The target is a DUF448 domain-containing protein from a Bacillota bacterium.

Target sequence: MVKVKKIPMRQCIACRNQKPKRELVRIVRNNQGQLLFDQKGKLPGRGAYLCVSADCLRKAVKENLFARHLDIKPDAALLAQLENLIGDNPD

Starting minibinder sequence: SKKRFKRIKRAIKLSVAKFAKKNGLSKKQKRRITKLFIKIAKLNVEAGASDMDLLDTLENYADGYFEEDGENGELDFGESYEDFIYDFEKRLNQ

A model of the two together, with the target as the first chain:
Amino acid sequence: MVKVKKIPMRQCIACRNQKPKRELVRIVRNNQGQLLFDQKGKLPGRGAYLCVSADCLRKAVKENLFARHLDIKPDAALLAQLENLIGDNPD
Amino acid sequence: SKKRFKRIKRAIKLSVAKFAKKNGLSKKQKRRITKLFIKIAKLNVEAGASDMDLLDTLENYADGYFEEDGENGELDFGESYEDFIYDFEKRLNQ
Repeated sequence: MVKVKKIPMRQCIACRNQKPKRELVRIVRNNQGQLLFDQKGKLPGRGAYLCVSADCLRKAVKENLFARHLDIKPDAALLAQLENLIGDNPD
Repeated sequence: SKKRFKRIKRAIKLSVAKFAKKNGLSKKQKRRITKLFIKIAKLNVEAGASDMDLLDTLENYADGYFEEDGENGELDFGESYEDFIYDFEKRLNQ
């Protein structure tokens, strides 16, 4: 039996493009009010998705999109984590 | 909120039971999965998470959890994992 697989799509909070969930970074606010990088997608909580892109991260920070979507600003450690993830793409 | 969590908890129990029967899971495996998913659902509800957040999280656990158990060997993730999520989502919307 052949089954059609659907890839879950999510919208980036910055560029608003729909992309496969696995291509996006998920940031979660948990029940303790902490913002966490959800590397494996397994952290429970309220989530927002962002492209692995310097432009999208810059826009999210500049326009306070994490606070808009998750009600809390990322701390410096989370931002550094995201910047390292994005900047680790070798040319 | 209490009413929403009760609906989610019931949907989890029914969907895991159906999956466990179809896939021949042991009583221990069924109990572990049910307990884990109910815990995740409680944390999501406490965080104010949407049904989409819960579906996202359970989807990833269902995929990874079934692989890690290894007791079913080379499960077809599409058949087992997507069928479970489809059934759960349907029950959640009832």

All structures here are predicted, and all outcomes reflect a model's rating of the interface, with nothing measured in a lab.

The first variant puts Asp56→Phe in the binder's third helix, and it ranks lower than the starting design. Asp56 forms salt bridges with the target's Arg10 and Lys21 and a hydrogen bond with its Tyr49. Phenylalanine offers neither charge nor a hydrogen-bonding side chain, which may be why the model cannot place this variant reliably.

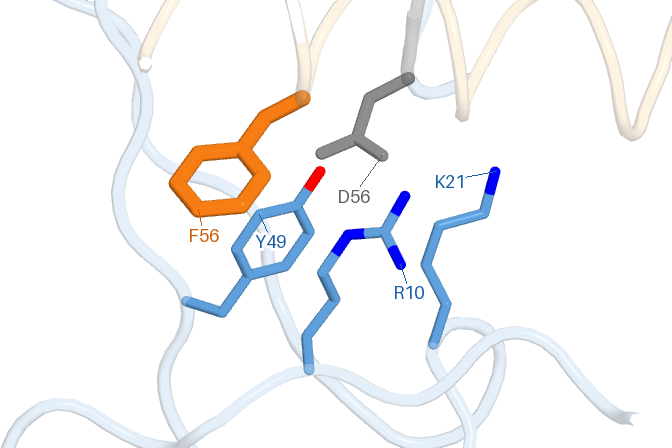
Asp56→Phe, with the old side chain in gray, the new one in orange and target residues Arg10, Lys21 and Tyr49 in blue. Each close-up shows one of several predicted models, with close polar atoms joined by dashes; some don't hold up in repeat predictions, and the text doesn't count them.

Glu59→Arg, one helical turn along, is predicted to be deleterious. The glutamate rests against the target's Pro8 and pairs with its Lys21. Arginine probably sets one positive charge against another, and no convincing complex emerges.

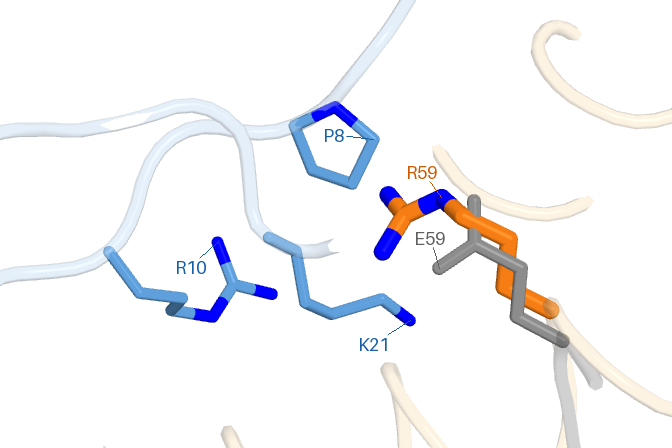
Glu59→Arg with the target's Pro8, Arg10 and Lys21.

The pair Glu46→Asp/Glu82→Asp is predicted to be neutral, so the starting design remains the current lead. Both side chains keep their charge but get shorter. Asp46 only grazes the target's Asn31, where glutamate makes a hydrogen bond, while Asp82 still packs against target Lys5. Elsewhere, binder Glu68 gains a salt bridge to target Lys40, and binder Ala47 leaves target Asn30.

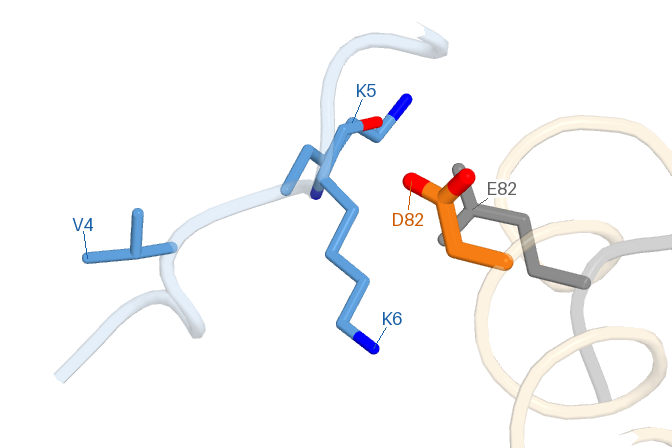
Glu82→Asp beside target residues Val4, Lys5 and Lys6.

Met52→Phe, early in the third helix, scores above the starting design and becomes the current lead. Both side chains lie against the target's Arg10, but a flat aromatic ring may suit arginine better than flexible methionine does. The benefit could also be indirect, since new salt bridges link binder Asp56 to target Arg26 and binder Glu59 to target Arg10.

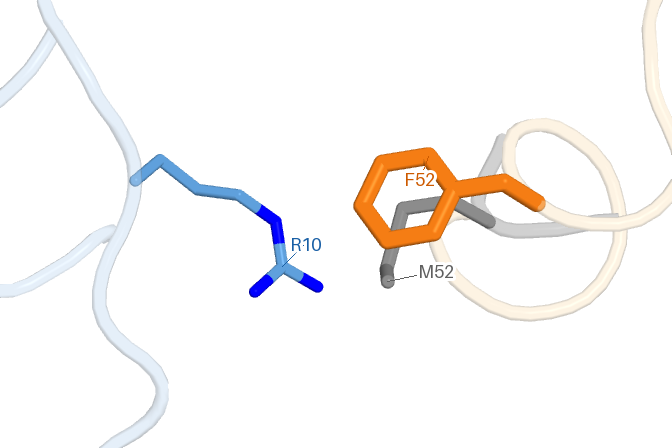
Met52→Phe next to the target's Arg10.

With Phe52 carried forward, Asn60→Glu ranks lower. In the current lead, this third-helix asparagine hydrogen-bonds to the target's Lys21 and the backbone of its Gly41. Glutamate makes a salt bridge with Lys21 but loses the backbone bond, and binder Glu46 lets go of target Asn31. Even on this basic surface, a well-placed amide appears to be worth more than another negative charge.

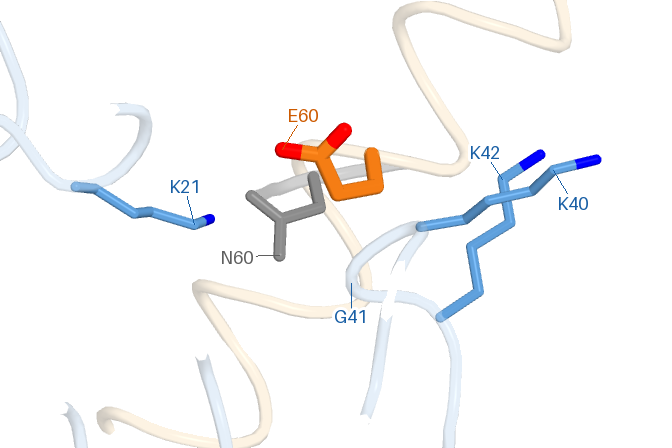
Asn60→Glu among target residues Lys21, Lys40, Gly41 and Lys42.

In the second helix, Leu43→Pro is predicted to be deleterious. Leucine makes a nonpolar contact with the target's Pro44, whereas the proline variant has no dependable docking position. Proline removes leucine's reach and lacks the backbone hydrogen that a helix uses, so both packing and fold may suffer.

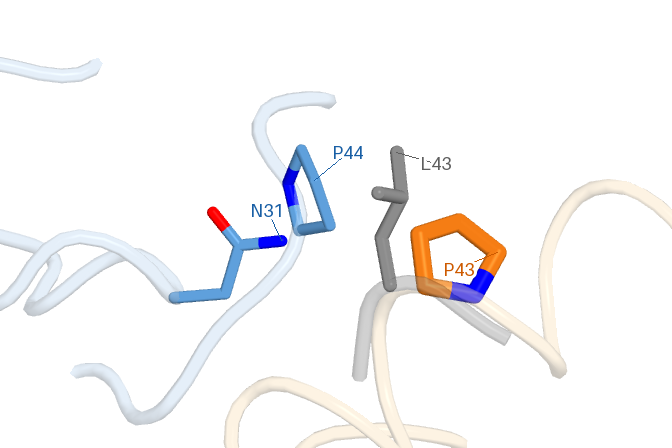
Leu43→Pro with the target's Asn31 and Pro44.

Glu59→Gln scores below the current lead. Glutamine is nearly the same shape but uncharged, so the salt bridges to target Arg10 and Lys21 disappear, leaving faint contact with Pro8 and Arg10. Binder Asp56 also loses its bridge to target Arg26. Together with the arginine result, this points to negative charge as the useful feature at position 59.

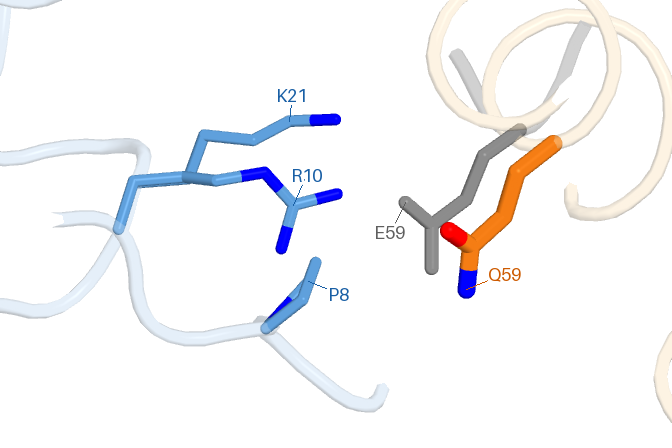
Glu59→Gln near target residues Pro8, Arg10 and Lys21.

Ala47→Leu, in the second helix, ranks lower. Alanine sits against the target's Asn30 and Asn31, while leucine touches its Asn31, Pro44 and Gly45. The neighboring binder residue Glu46 loses its hold on Asn31, suggesting that the extra bulk disturbs the fit against these target loops.

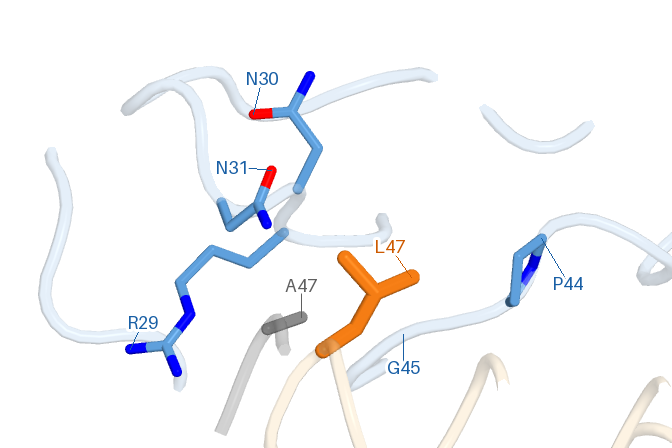
Ala47→Leu with the target's Asn30, Asn31, Pro44 and Gly45.

The mutation Ala49→Leu, in the loop between the second and third helices, is predicted to be deleterious. Alanine nestles against target Gly45 and Arg46, but leucine keeps only Gly45. Binder Asn44 also loses its packing with target Pro44 and its hydrogen bond to the Gly45 backbone. The larger side chain seems to pry this region away, and contacts gained farther along the binder do not compensate.

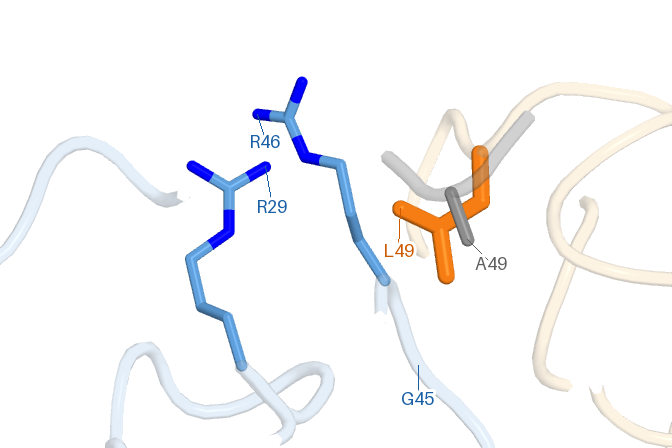
Ala49→Leu beside target residues Arg29, Gly45 and Arg46.

Asn60→Tyr scores far below the current lead. The model finds no credible complex, so there are no new contacts to inspect. A plausible reading is that the large ring cannot fit where asparagine bonds to the target's Lys21 and Gly41.

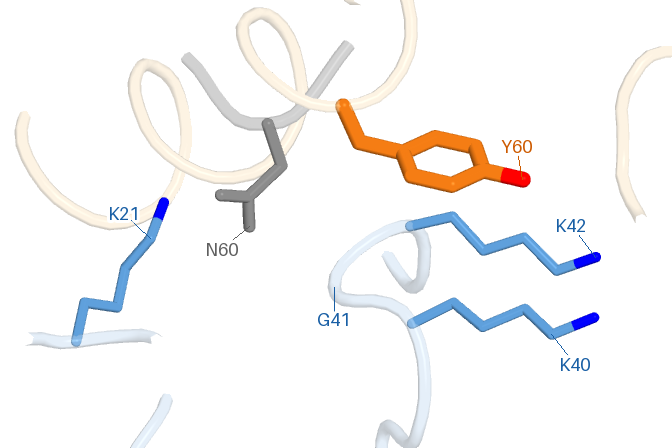
Asn60→Tyr with the target's Lys21, Lys40, Gly41 and Lys42.

Leu43→Ala/Ala49→Leu ranks far lower, and the binder's placement becomes uncertain. The drop is larger than with Ala49→Leu alone. Because alanine is comfortable in a helix, the extra cost suggests that Leu43's packing against target Pro44 matters in its own right, at least in this combination.

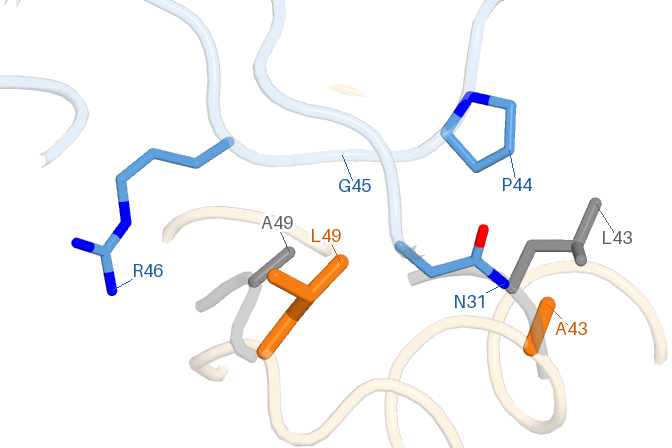
Leu43→Ala/Ala49→Leu with target residues Asn31, Pro44, Gly45 and Arg46.

For Glu46→Arg, in the second helix, the predicted effect is deleterious. Glutamate packs against the target's Asn31 and hydrogen-bonds to it, while arginine hardly reaches it. Binder Ala47 and Ala49 also lose touch with target Asn30 and Arg46, respectively. Aspartate gives up the same hydrogen bond in the earlier neutral pair, so arginine's size or positive charge may be the bigger problem.

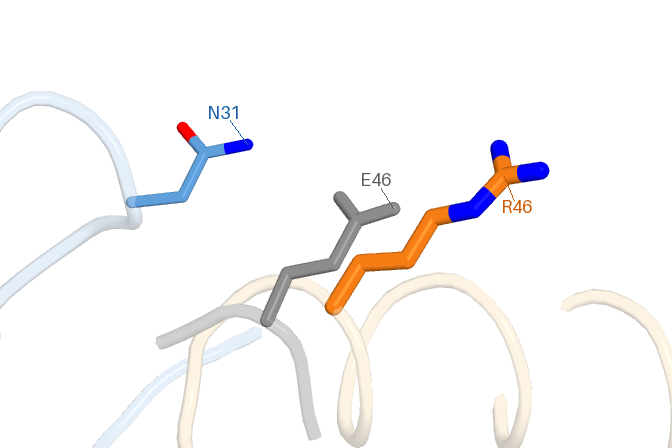
Glu46→Arg next to the target's Asn31.

Asn44→Lys/Asp63→Leu is predicted to be strongly deleterious. In the current lead, Asn44 on the second helix contacts target Pro44 and bonds to the Gly45 backbone, while Asp63 on the third helix pairs with target Arg22. The variant cannot be docked with confidence. Both mutations make the binder more positive against a basic surface, but their effects cannot be separated.

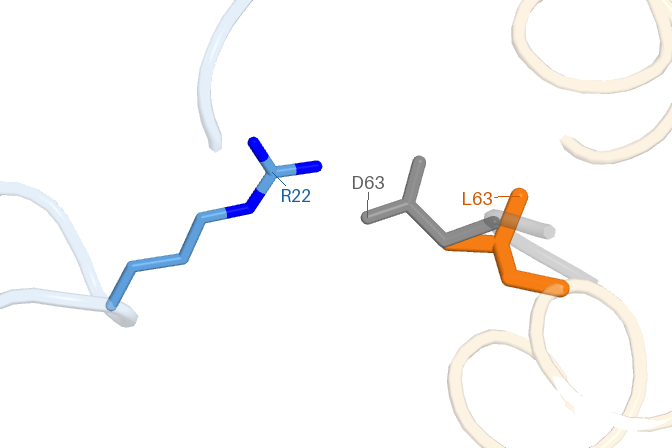
Asp63→Leu near target Arg22, with the variant laid onto the earlier design's pose.

Asp56→Leu falls far below the current lead. The aspartate now bridges to the target's Arg10, Lys21 and Arg26 and hydrogen-bonds to its Tyr49. Leucine is similarly branched but nonpolar, and it yields no trustworthy arrangement. As with phenylalanine, the likely cost is leaving a cluster of positive charges without its acidic partner.

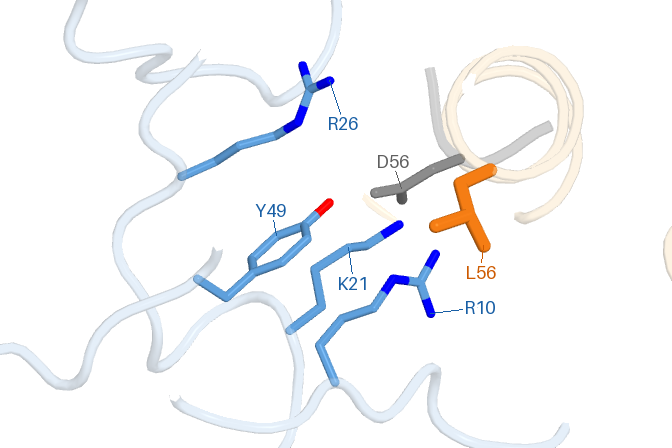
Asp56→Leu among target residues Arg10, Lys21, Arg26 and Tyr49.

The variant Ala49→Leu/Glu79→Gln ranks lower. Leu49 again loses target Arg46, binder Asn44 again parts from target Pro44 and Gly45, and the binder shifts on the target. Its loop residue 79 goes from having no stable partner to brushing target Lys3. The pattern resembles Ala49→Leu alone, with no sign of a rescue.

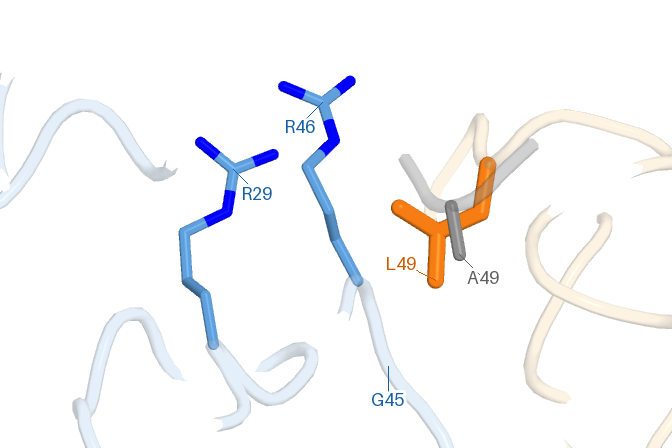
Ala49→Leu with the target's Arg29, Gly45 and Arg46.

Tyr65→Ser/Glu67→Asp, in the loop after the third helix, scores far above the current lead and replaces it. Tyr65 leans on the target's Arg22, whereas the small serine sits against its Lys21. Glu67's salt bridge to target Lys40 is lost, and Asp67 finds no lasting partner. Elsewhere, binder Asn60 gains a hydrogen bond to target Tyr49, binder Ala47 meets target Pro44, and binder Glu46 switches to a backbone hydrogen bond with target Asn31. The local contacts do not explain so large a gain. The altered loop may let the whole interface settle differently, but neither mutation can be credited alone.

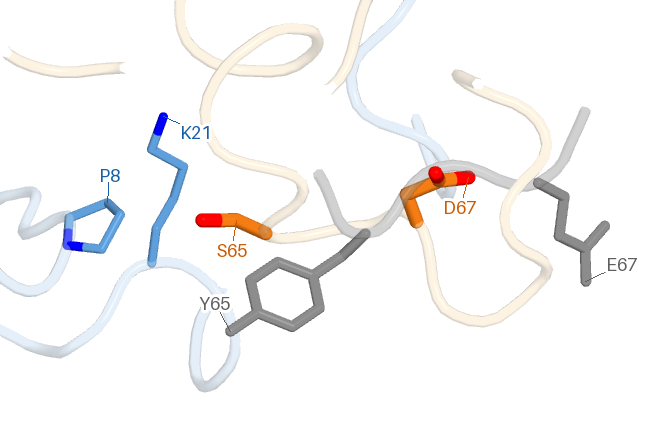
Tyr65→Ser/Glu67→Asp with target Pro8 and Lys21, the old binder laid onto the new pose.

Built on that design, Ser65→Glu/Glu71→Gln is predicted to be deleterious. Position 65 trades packing against target Lys21 for a salt bridge with Arg22, and binder loop residue 71 loses its light contact with target Lys40 and Lys42. Some contacts appear elsewhere, but the hydrogen bonds from binder Thr57 to target Arg26 and from binder Asn60 to target Tyr49 vanish. Either mutation may be unsettling the new fit.

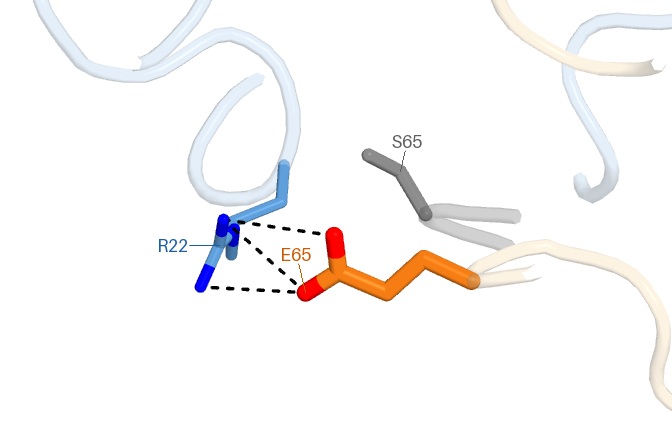
Ser65→Glu near target Arg22, with the old binder laid onto the new pose.

Glu82→Asp, this time alone, ranks higher and is kept. This fourth-helix residue still packs against the target's Lys6 and adds a salt bridge to its Lys3, while binder Tyr81 also comes to rest on Lys6. The shorter acid may place its charge better for this lysine-rich stretch. In the earlier neutral pair it makes no such bridge, so the benefit may depend on the intervening mutations, or Glu46→Asp may have masked it.

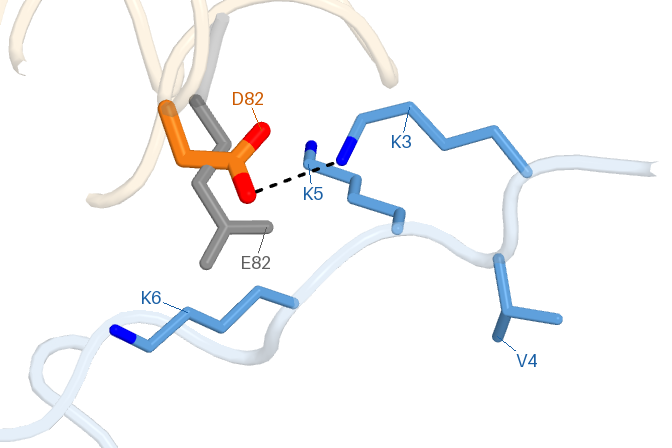
Glu82→Asp with target residues Lys3, Val4, Lys5 and Lys6.

The best design overall carries Met52→Phe/Tyr65→Ser/Glu67→Asp/Glu82→Asp. It ranks far above the starting design, and its interface is predicted with confidence.

Final sequence: SKKRFKRIKRAIKLSVAKFAKKNGLSKKQKRRITKLFIKIAKLNVEAGASDFDLLDTLENYADGSFDEDGENGELDFGESYDDFIYDFEKRLNQ

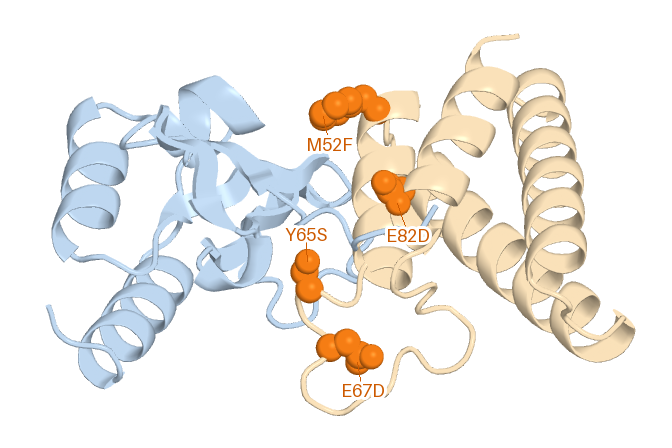
The final complex, with the target in pale blue, the binder in pale orange and the side chains that differ from the start as orange spheres.

Against this target, the predictions favor precisely placed acids along the binder's third helix. Asp56 engages the target's Arg10, Arg26 and Tyr49, Glu59 pairs with its Arg10, and Asp63 with its Lys21. Binder position 60 does best as asparagine, whose compact amide bonds to target Lys21, Tyr49 and the Gly41 backbone. Phenylalanine is preferred to methionine at binder position 52, although its contact with Arg10 does not persist in the final complex.

Around the target's Pro44 and Gly45, the predictions favor a close fit, with the binder's Leu43 for nonpolar packing, Asn44 for a hydrogen bond to the backbone, and small alanines at 47 and 49. Farther along the binder, they favor Ser65 and Asp67 as a pair, in a loop whose Phe66, Asp69 and Glu71 gather around target Lys40. Binder Tyr81, Asp82 and Asp83 meet the target's N-terminal lysines.

The changes to avoid in the binder, according to the predictions, are nonpolar residues at 56, loss of the acid at 59, extra bulk at 47, 49 or 60, replacing Leu43 with proline or alanine, and new positive charges at the interface. Adding acids wherever a salt bridge can form is not favored either, since the variants with glutamate at 60 or 65 gain one, lose hydrogen bonds and rank lower.